# Side-chain swaps in a minibinder against a DUF2267 protein

The target was a DUF2267 domain-containing protein from Streptomycetaceae, and the sequence used may represent a single domain of it.

Target sequence: MVATGFSSFDTMVDKANRLLKEIEEAYGWPKERRKQSYAALRSVLHHLRDRLPVDEAVQFGAQLPTLLRGVYYDGWRPAHTPVKMNSEEFFRRVRADFPYAIEGDTEQLVRTVLQALERHVSEGEWNDLKARLPSSLASVMP

The site was a mostly helical surface of aromatic and aliphatic side chains interspersed with charged ones. A 75-residue minibinder lay against it, mainly through its first and third helices.

Starting binder: MELTEEQKAELEEIAAFLKVYGSDEMVEAVKRRVAKDPFNGFILAYRLAIYVYRRMINEEFGGETDEEFLRKLLQ

The predicted pose of the binder on its target:
Amino acid sequence: MVATGFSSFDTMVDKANRLLKEIEEAYGWPKERRKQSYAALRSVLHHLRDRLPVDEAVQFGAQLPTLLRGVYYDGWRPAHTPVKMNSEEFFRRVRADFPYAIEGDTEQLVRTVLQALERHVSEGEWNDLKARLPSSLASVMP
Amino acid sequence: MELTEEQKAELEEIAAFLKVYGSDEMVEAVKRRVAKDPFNGFILAYRLAIYVYRRMINEEFGGETDEEFLRKLLQ
Repeated sequence: MVATGFSSFDTMVDKANRLLKEIEEAYGWPKERRKQSYAALRSVLHHLRDRLPVDEAVQFGAQLPTLLRGVYYDGWRPAHTPVKMNSEEFFRRVRADFPYAIEGDTEQLVRTVLQALERHVSEGEWNDLKARLPSSLASVMP
Repeated sequence: MELTEEQKAELEEIAAFLKVYGSDEMVEAVKRRVAKDPFNGFILAYRLAIYVYRRMINEEFGGETDEEFLRKLLQ
């Protein structure tokens, strides 16, 4: 492979694509539904982000792979955060922002996304992500 | 709020990505935003990077463009 000075960006894209593929495989979605797996990832990350005050949301994002951090930051309105929510409200908000039919319930969708994320970060990064969530959302992390 | 050295390094890396896979307009928009509000400029850089990634997904699998979204980001 010829070094271009952009090899880290190719890795970013590869990591994002493999994570989306893992979500798709868990649901049996064909790769043509990549926008659907992207929407699932986006919805989960956005509602975790919005539960956190600004400084904690930045530290949480710092543990994500770079391109997933971009998904996490997309559309962020920090002045409207933190949004108070327990796990039940979290699932409801995730479902509301996911415009596709799903098999099973929203908790299953969230678990699938977070399990995929877990396999794509280091154990240390995953533990740091979990440690930053408030106790009201402790049950959503696998 | 001032950016940490880590955030500055991330910003430079994202700006380089945008220069190759995005556009000069995107890079200039980030620079302008950072000058006024460093943290919002840092966030804008990531939002533009994900816009570029979404375009890659759309081109591979078809779909609509986010042209209106991009225009709002660059204002």

All structures and outcomes here were computed, and none was confirmed by experiment. Each variant was made from and compared with the baseline, the best design up to that point. Swaps always refer to binder residues.

## 1. Y53→N

Binder Y53, on helix 3, lay among target V13, A16, N17, L20 and L67 and hydrogen-bonded to N17. With asparagine there, the variant ranked lower and was dropped. It could not be placed reliably on the target. Asparagine is polar and short, and probably could not fill the largely nonpolar space that the ring had occupied.

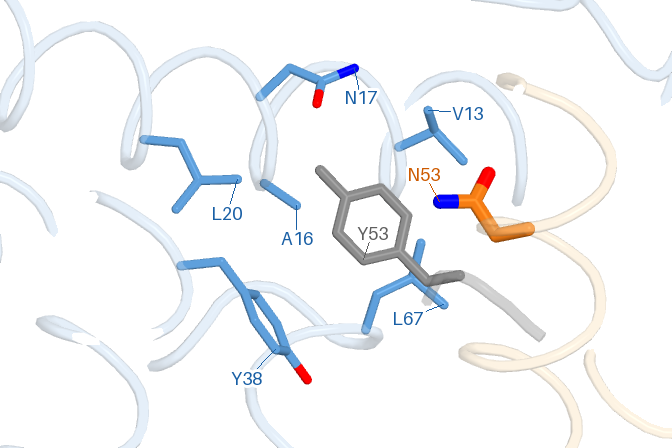
Y53→N near target V13, N17, L20 and L67, with the old side chain in gray, the new one in orange and target residues in blue. Only one of the repeated predictions is pictured each time, with dashes for its possible hydrogen bonds; the discussion ignores those that don't recur across predictions.

## 2. A16→V

On helix 1, binder A16 only grazed target F9. Valine left predicted binding essentially unchanged, so alanine stayed. The larger group rested against F9 and binder F17 reached target V13, but other contacts lapsed, including that of binder V20 with target F6. Gains and losses may have cancelled.

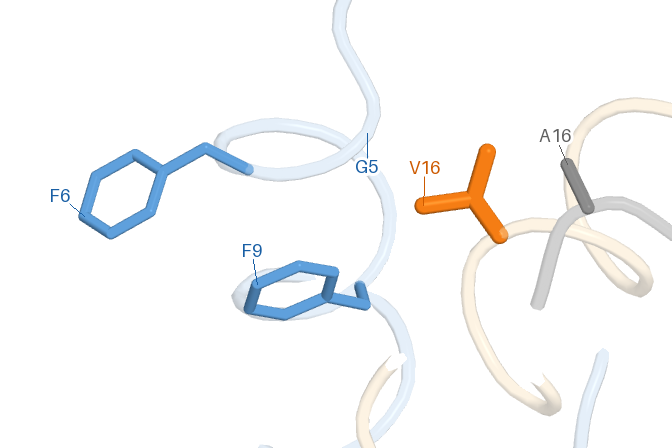
A16→V beside target G5, F6 and F9.

## 3. Y53→Q + F61→H

This pair replaced two helix 3 rings: Y53, seated around target N17 and L20, and F61, which lay along target K31, E32 and R34. Predicted binding was reduced, and the baseline stood. No dependable pose emerged. The swaps could not be separated, though the result fitted the idea that an amide was a poor substitute for Y53.

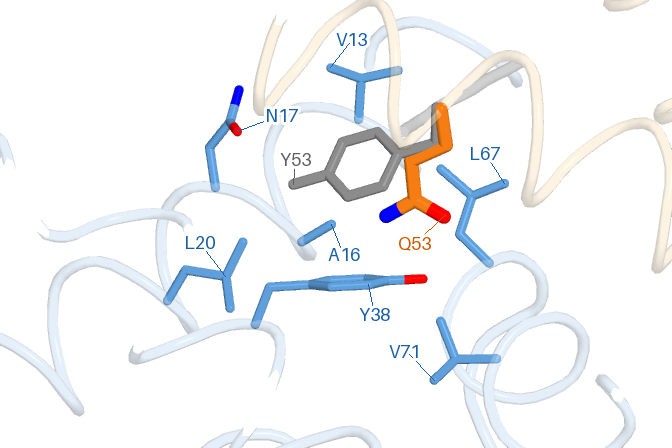
Y53→Q among target V13, N17, L20, Y38 and L67.

## 4. A16→L

Binder A16, at the fringe of target F9, was next enlarged to leucine. The variant ranked about level and was not kept. Leucine leaned on F9, and binder F17 picked up target M12. As with valine, there seemed to be room for extra bulk but little reward for it.

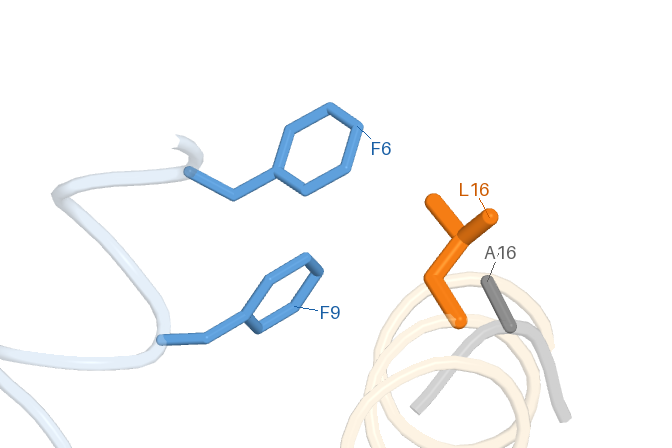
A16→L beside target F6 and F9.

## 5. R47→S

R47 on helix 3 lay against target D74 and formed a salt bridge with it. Serine ranked higher and entered the baseline. It hydrogen-bonded to D74, while binder I50 lost touch with target Y38 and D74. A short hydroxyl may have satisfied the carboxylate without the cost of ordering a long, flexible arginine.

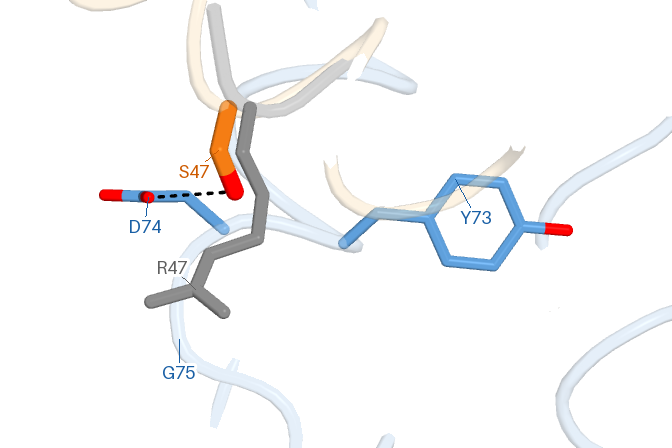
R47→S near target Y73, D74 and G75.

## 6. I50→A

In the new baseline, I50 on helix 3 contacted target L67, G70 and V71. Trimming it to alanine greatly improved predicted binding, and the swap was carried forward. Alanine touched target D74, binder F17 reached target L67, and binder Y53 gained a hydrogen bond to the backbone of target A16. The branched isoleucine had probably held the helix away from a closer fit.

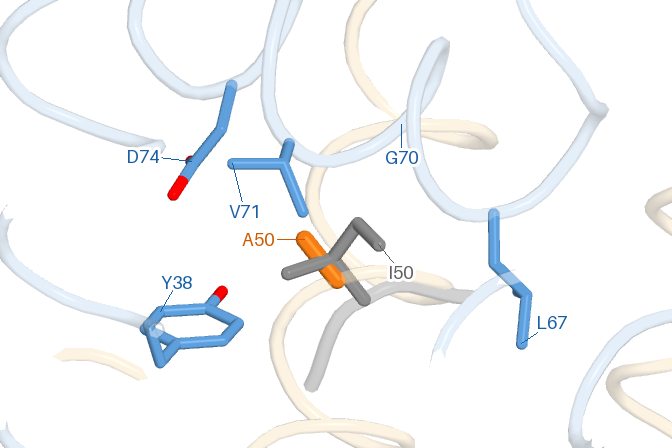
I50→A facing target Y38, L67, G70, V71 and D74.

## 7. I57→L

Farther along helix 3, I57 sat against target R34, K35 and Y38. Leucine made no clear difference to the ranking, so isoleucine remained. It kept R34 and Y38 but not K35, and binder Y53 lost its new backbone hydrogen bond. Either isomer apparently covered this patch adequately.

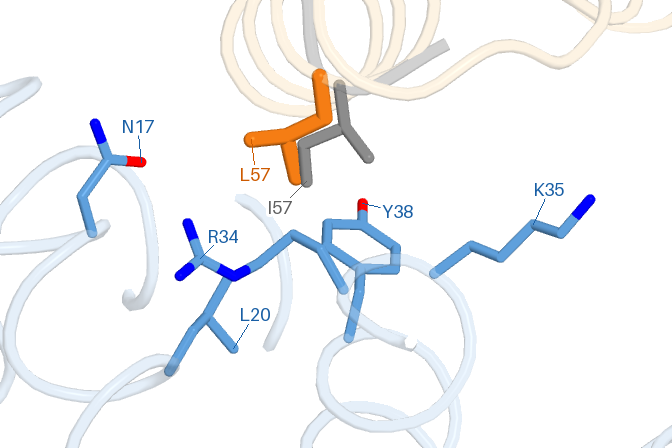
I57→L near target R34, K35 and Y38.

## 8. F39→R + M56→E

Both original helix 3 residues made nonpolar contacts, F39 with target V58 and W76, and M56 with target V13. The charged pair ranked far lower and was discarded. Arginine merely brushed target D55, and glutamate target M1, while binder V20, Y21 and F42 also lost interactions. Putting charges on hydrophobic patches was the likely cost, though neither swap was tested alone.

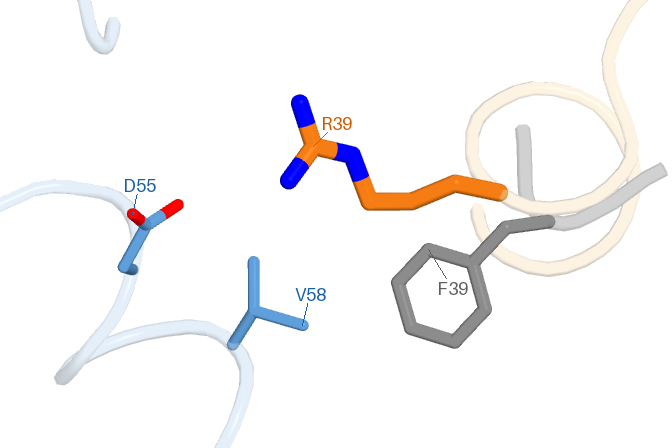
F39→R near target D55 and V58, with the old binder superimposed on the new pose.

## 9. E13→Y + Y21→I

On helix 1, E13 touched target M12, while Y21 met target F9 and hydrogen-bonded to target D10. Predicted binding was sharply reduced, and neither swap was kept. The new tyrosine reached target S8, M12 and T66, but the isoleucine found no lasting partner. Losing Y21 may have outweighed the added contacts, or the ring at position 13 may itself have fitted poorly.

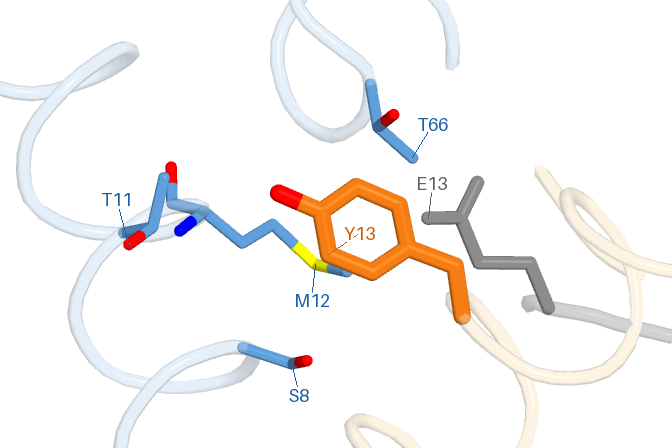
E13→Y beside target S8, T11, M12 and T66.

## 10. F17→Y

F17 on helix 1 nestled among target F9, M12 and L67. Tyrosine ranked about the same, leaving the baseline as it was. The ring kept the same partners, and binder Y21 gained target V13. The added hydroxyl seemed to be accommodated without contributing much.

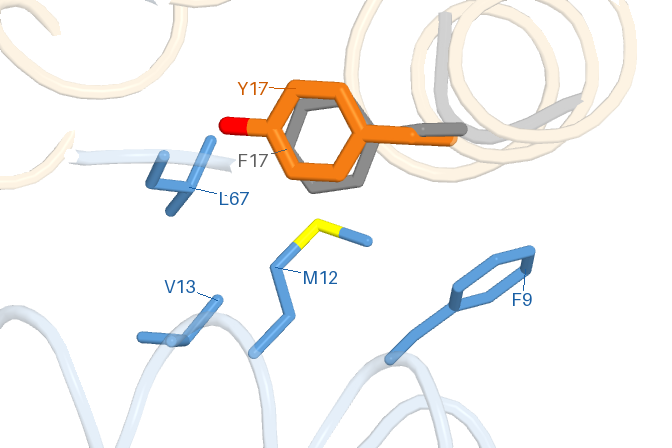
F17→Y among target F9, M12, V13 and L67.

## 11. E13→I + M56→I

Isoleucine replaced both E13 on helix 1, next to target M12, and M56 on helix 3, next to target V13. With predicted binding effectively unchanged, the baseline held. The new residues only skimmed target F9 and V13, respectively. Elsewhere, binder Y53 reached target L68 and binder E60 formed a salt bridge with target K31, perhaps offsetting the looser packing.

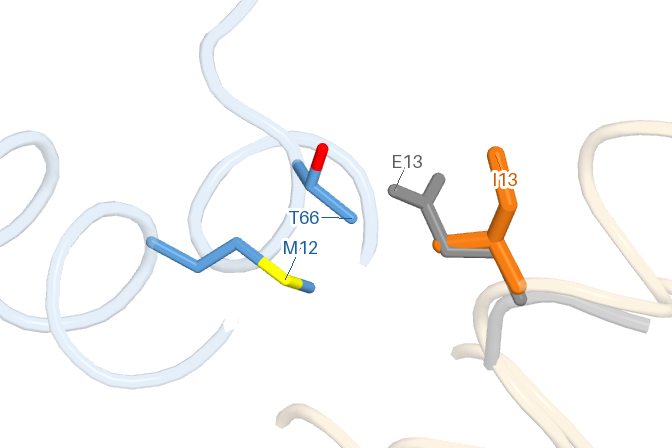
E13→I near target M12 and T66.

## 12. I43→Y + I57→E

These helix 3 isoleucines served different parts of the site: I43 met target Y73 and W76, and I57 met target R34, K35 and Y38. The variant ranked much lower and was set aside. Its pose was too uncertain to yield contacts. Tyrosine may have been too bulky, or glutamate unsuited to covering Y38 despite the positive charges nearby.

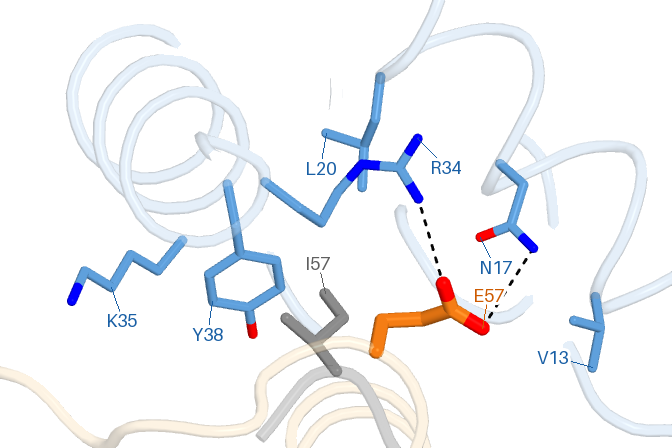
I57→E near target L20, R34, K35 and Y38.

## 13. A50→R

Binder A50, whose contact was target D74, was lengthened to arginine. Predicted binding was greatly reduced, so alanine stayed. Arginine formed a salt bridge with D74 and touched target G70 and V71, but binder F39 lost target W76, and binder F42 and I43 lost target Y73. As inferred for isoleucine, bulk here probably kept helix 3 from settling, and an ion pair did not make up for it.

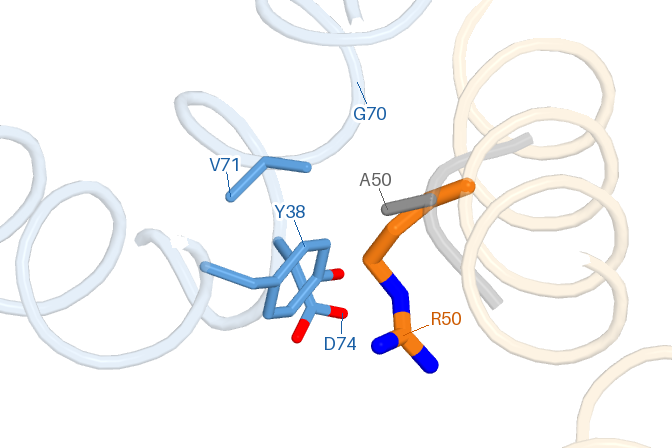
A50→R facing target Y38, G70, V71 and D74.

## 14. I43→L + F69→E

I43 on helix 3 rested on target Y73 and W76, whereas F69 on helix 4 scarcely reached target D74. Together the swaps ranked higher, and both joined the baseline. Leucine kept the same aromatic partners, and the glutamate sat near D74, an ordinarily unfavorable meeting of like charges. The contacts did not explain the gain, and neither swap could be credited alone.

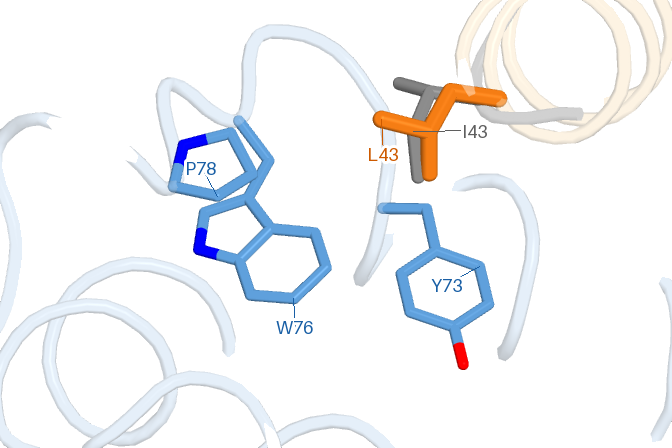
I43→L beside target Y73, W76 and P78.

## 15. Y46→S + A49→M

On helix 3, Y46 spanned target R69, G70 and Y73 and hydrogen-bonded to R69, while A49 just reached target L67. The ranking hardly moved, and the pair was not adopted. Serine retained only Y73, but methionine extended to target T66 and L67. Its added packing may have compensated for the missing ring.

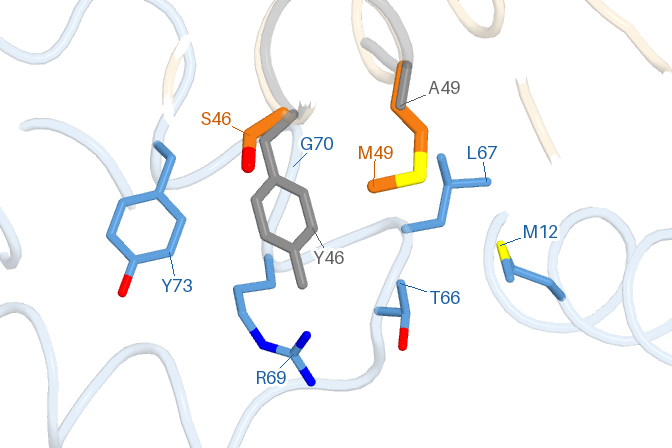
Y46→S + A49→M near target T66, L67, R69, G70 and Y73.

## 16. R54→K

R54 on helix 3 lay against target Y38, hydrogen-bonded to it and formed a salt bridge with target D74. Predicted binding was about unchanged with lysine, and arginine was retained. Lysine stayed against Y38 without either polar interaction, while binder Y53 gained target L68. Those polar links therefore seemed dispensable.

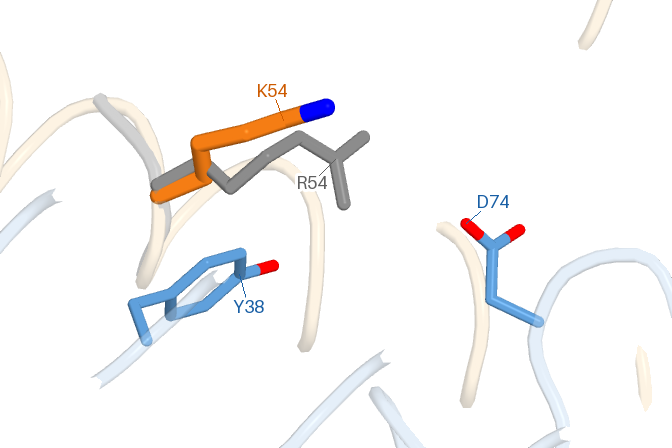
R54→K beside target Y38 and D74.

## 17. F61→Q + G62→Q

At the end of helix 3, F61 covered target K31, E32 and R34, and the backbone of loop residue G62 hydrogen-bonded to target K35. The double glutamine ranked lower and was dropped. Neither new residue held a persistent contact, and binder R54 lost its polar links to target Y38 and D74. The cause could have been loss of the ring, of glycine's backbone freedom, or of both.

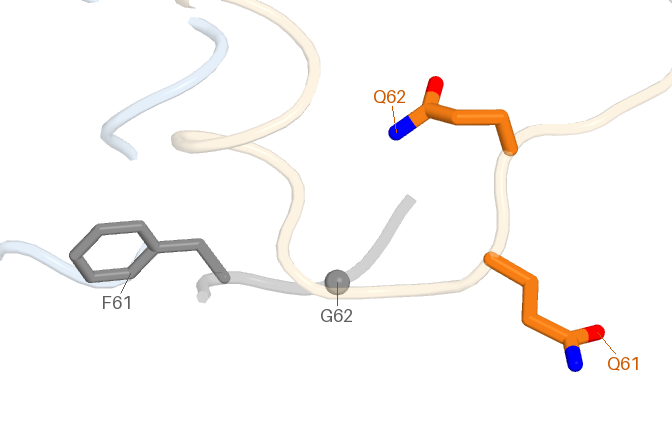
F61→Q + G62→Q, with the old binder superimposed on the new pose and no target residue near enough to draw.

## 18. F17→I + Y46→Q

F17 on helix 1 contacted target F9, M12 and L67, and Y46 on helix 3 contacted target R69, G70 and Y73. Replacing both left predicted binding roughly unchanged, and the baseline stood. Isoleucine kept F9 and M12, while glutamine kept G70 and Y73 and hydrogen-bonded to the G70 backbone. Binder E13 also gained a hydrogen bond to target T66, so new polar interactions may have balanced the lost packing.

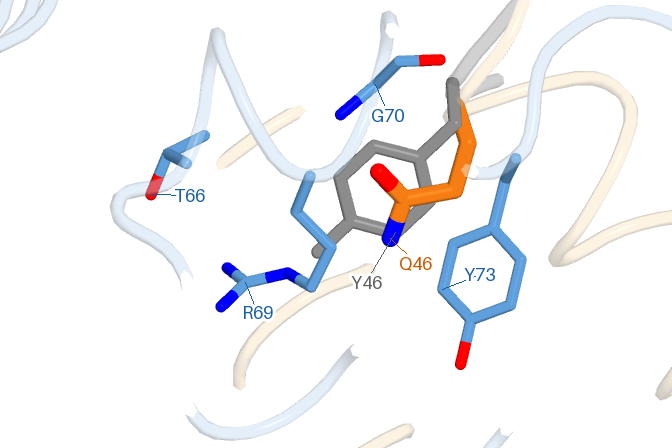
Y46→Q near target T66, R69, G70 and Y73.

## The best design and what the target favored

Variant 14 was the best overall. It carried I43→L + R47→S + I50→A + F69→E and ranked far higher than the start, with a confidently predicted interface.

Final binder: MELTEEQKAELEEIAAFLKVYGSDEMVEAVKRRVAKDPFNGFLLAYSLAAYVYRRMINEEFGGETDEEELRKLLQ

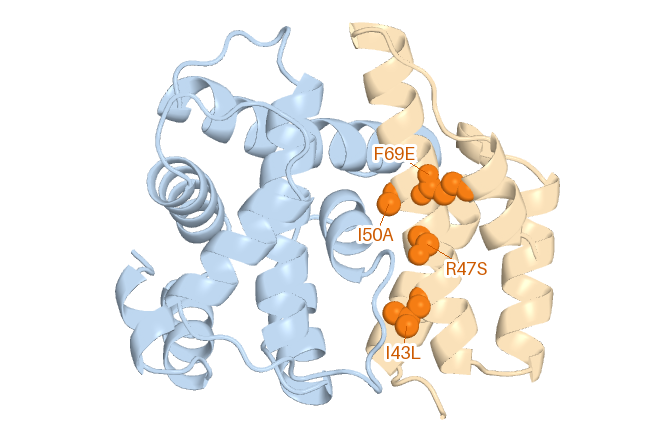
The final complex, with the target in pale blue, the binder in pale orange and side chains that differ from the start as orange spheres.

The predictions favored a helix 3 with small side chains in the middle and larger ones on either side. The clearest evidence came from single swaps: alanine at binder position 50 opposite target G70 and V71, serine at 47 to hydrogen-bond with target D74, and tyrosine at 53 against target N17, L20 and L67.

Paired swaps suggested, less firmly, keeping binder F39 and an aliphatic residue at 43 around target W76. They also supported binder Y21 beside target F9 and D10, and binder F61 and G62 along the target stretch from K31 to K35. Binder position 57 accepted isoleucine or leucine, while positions 16, 17, 46 and 54 tolerated the alternatives tried, with 46 changed only alongside another swap.

The predictions argued against bulk at binder position 50, an amide at 53 and, probably, charges at 39, 56 or 57. Added contacts or salt bridges were no guarantee of improved predicted binding, and a close fit of helix 3 appeared to matter more.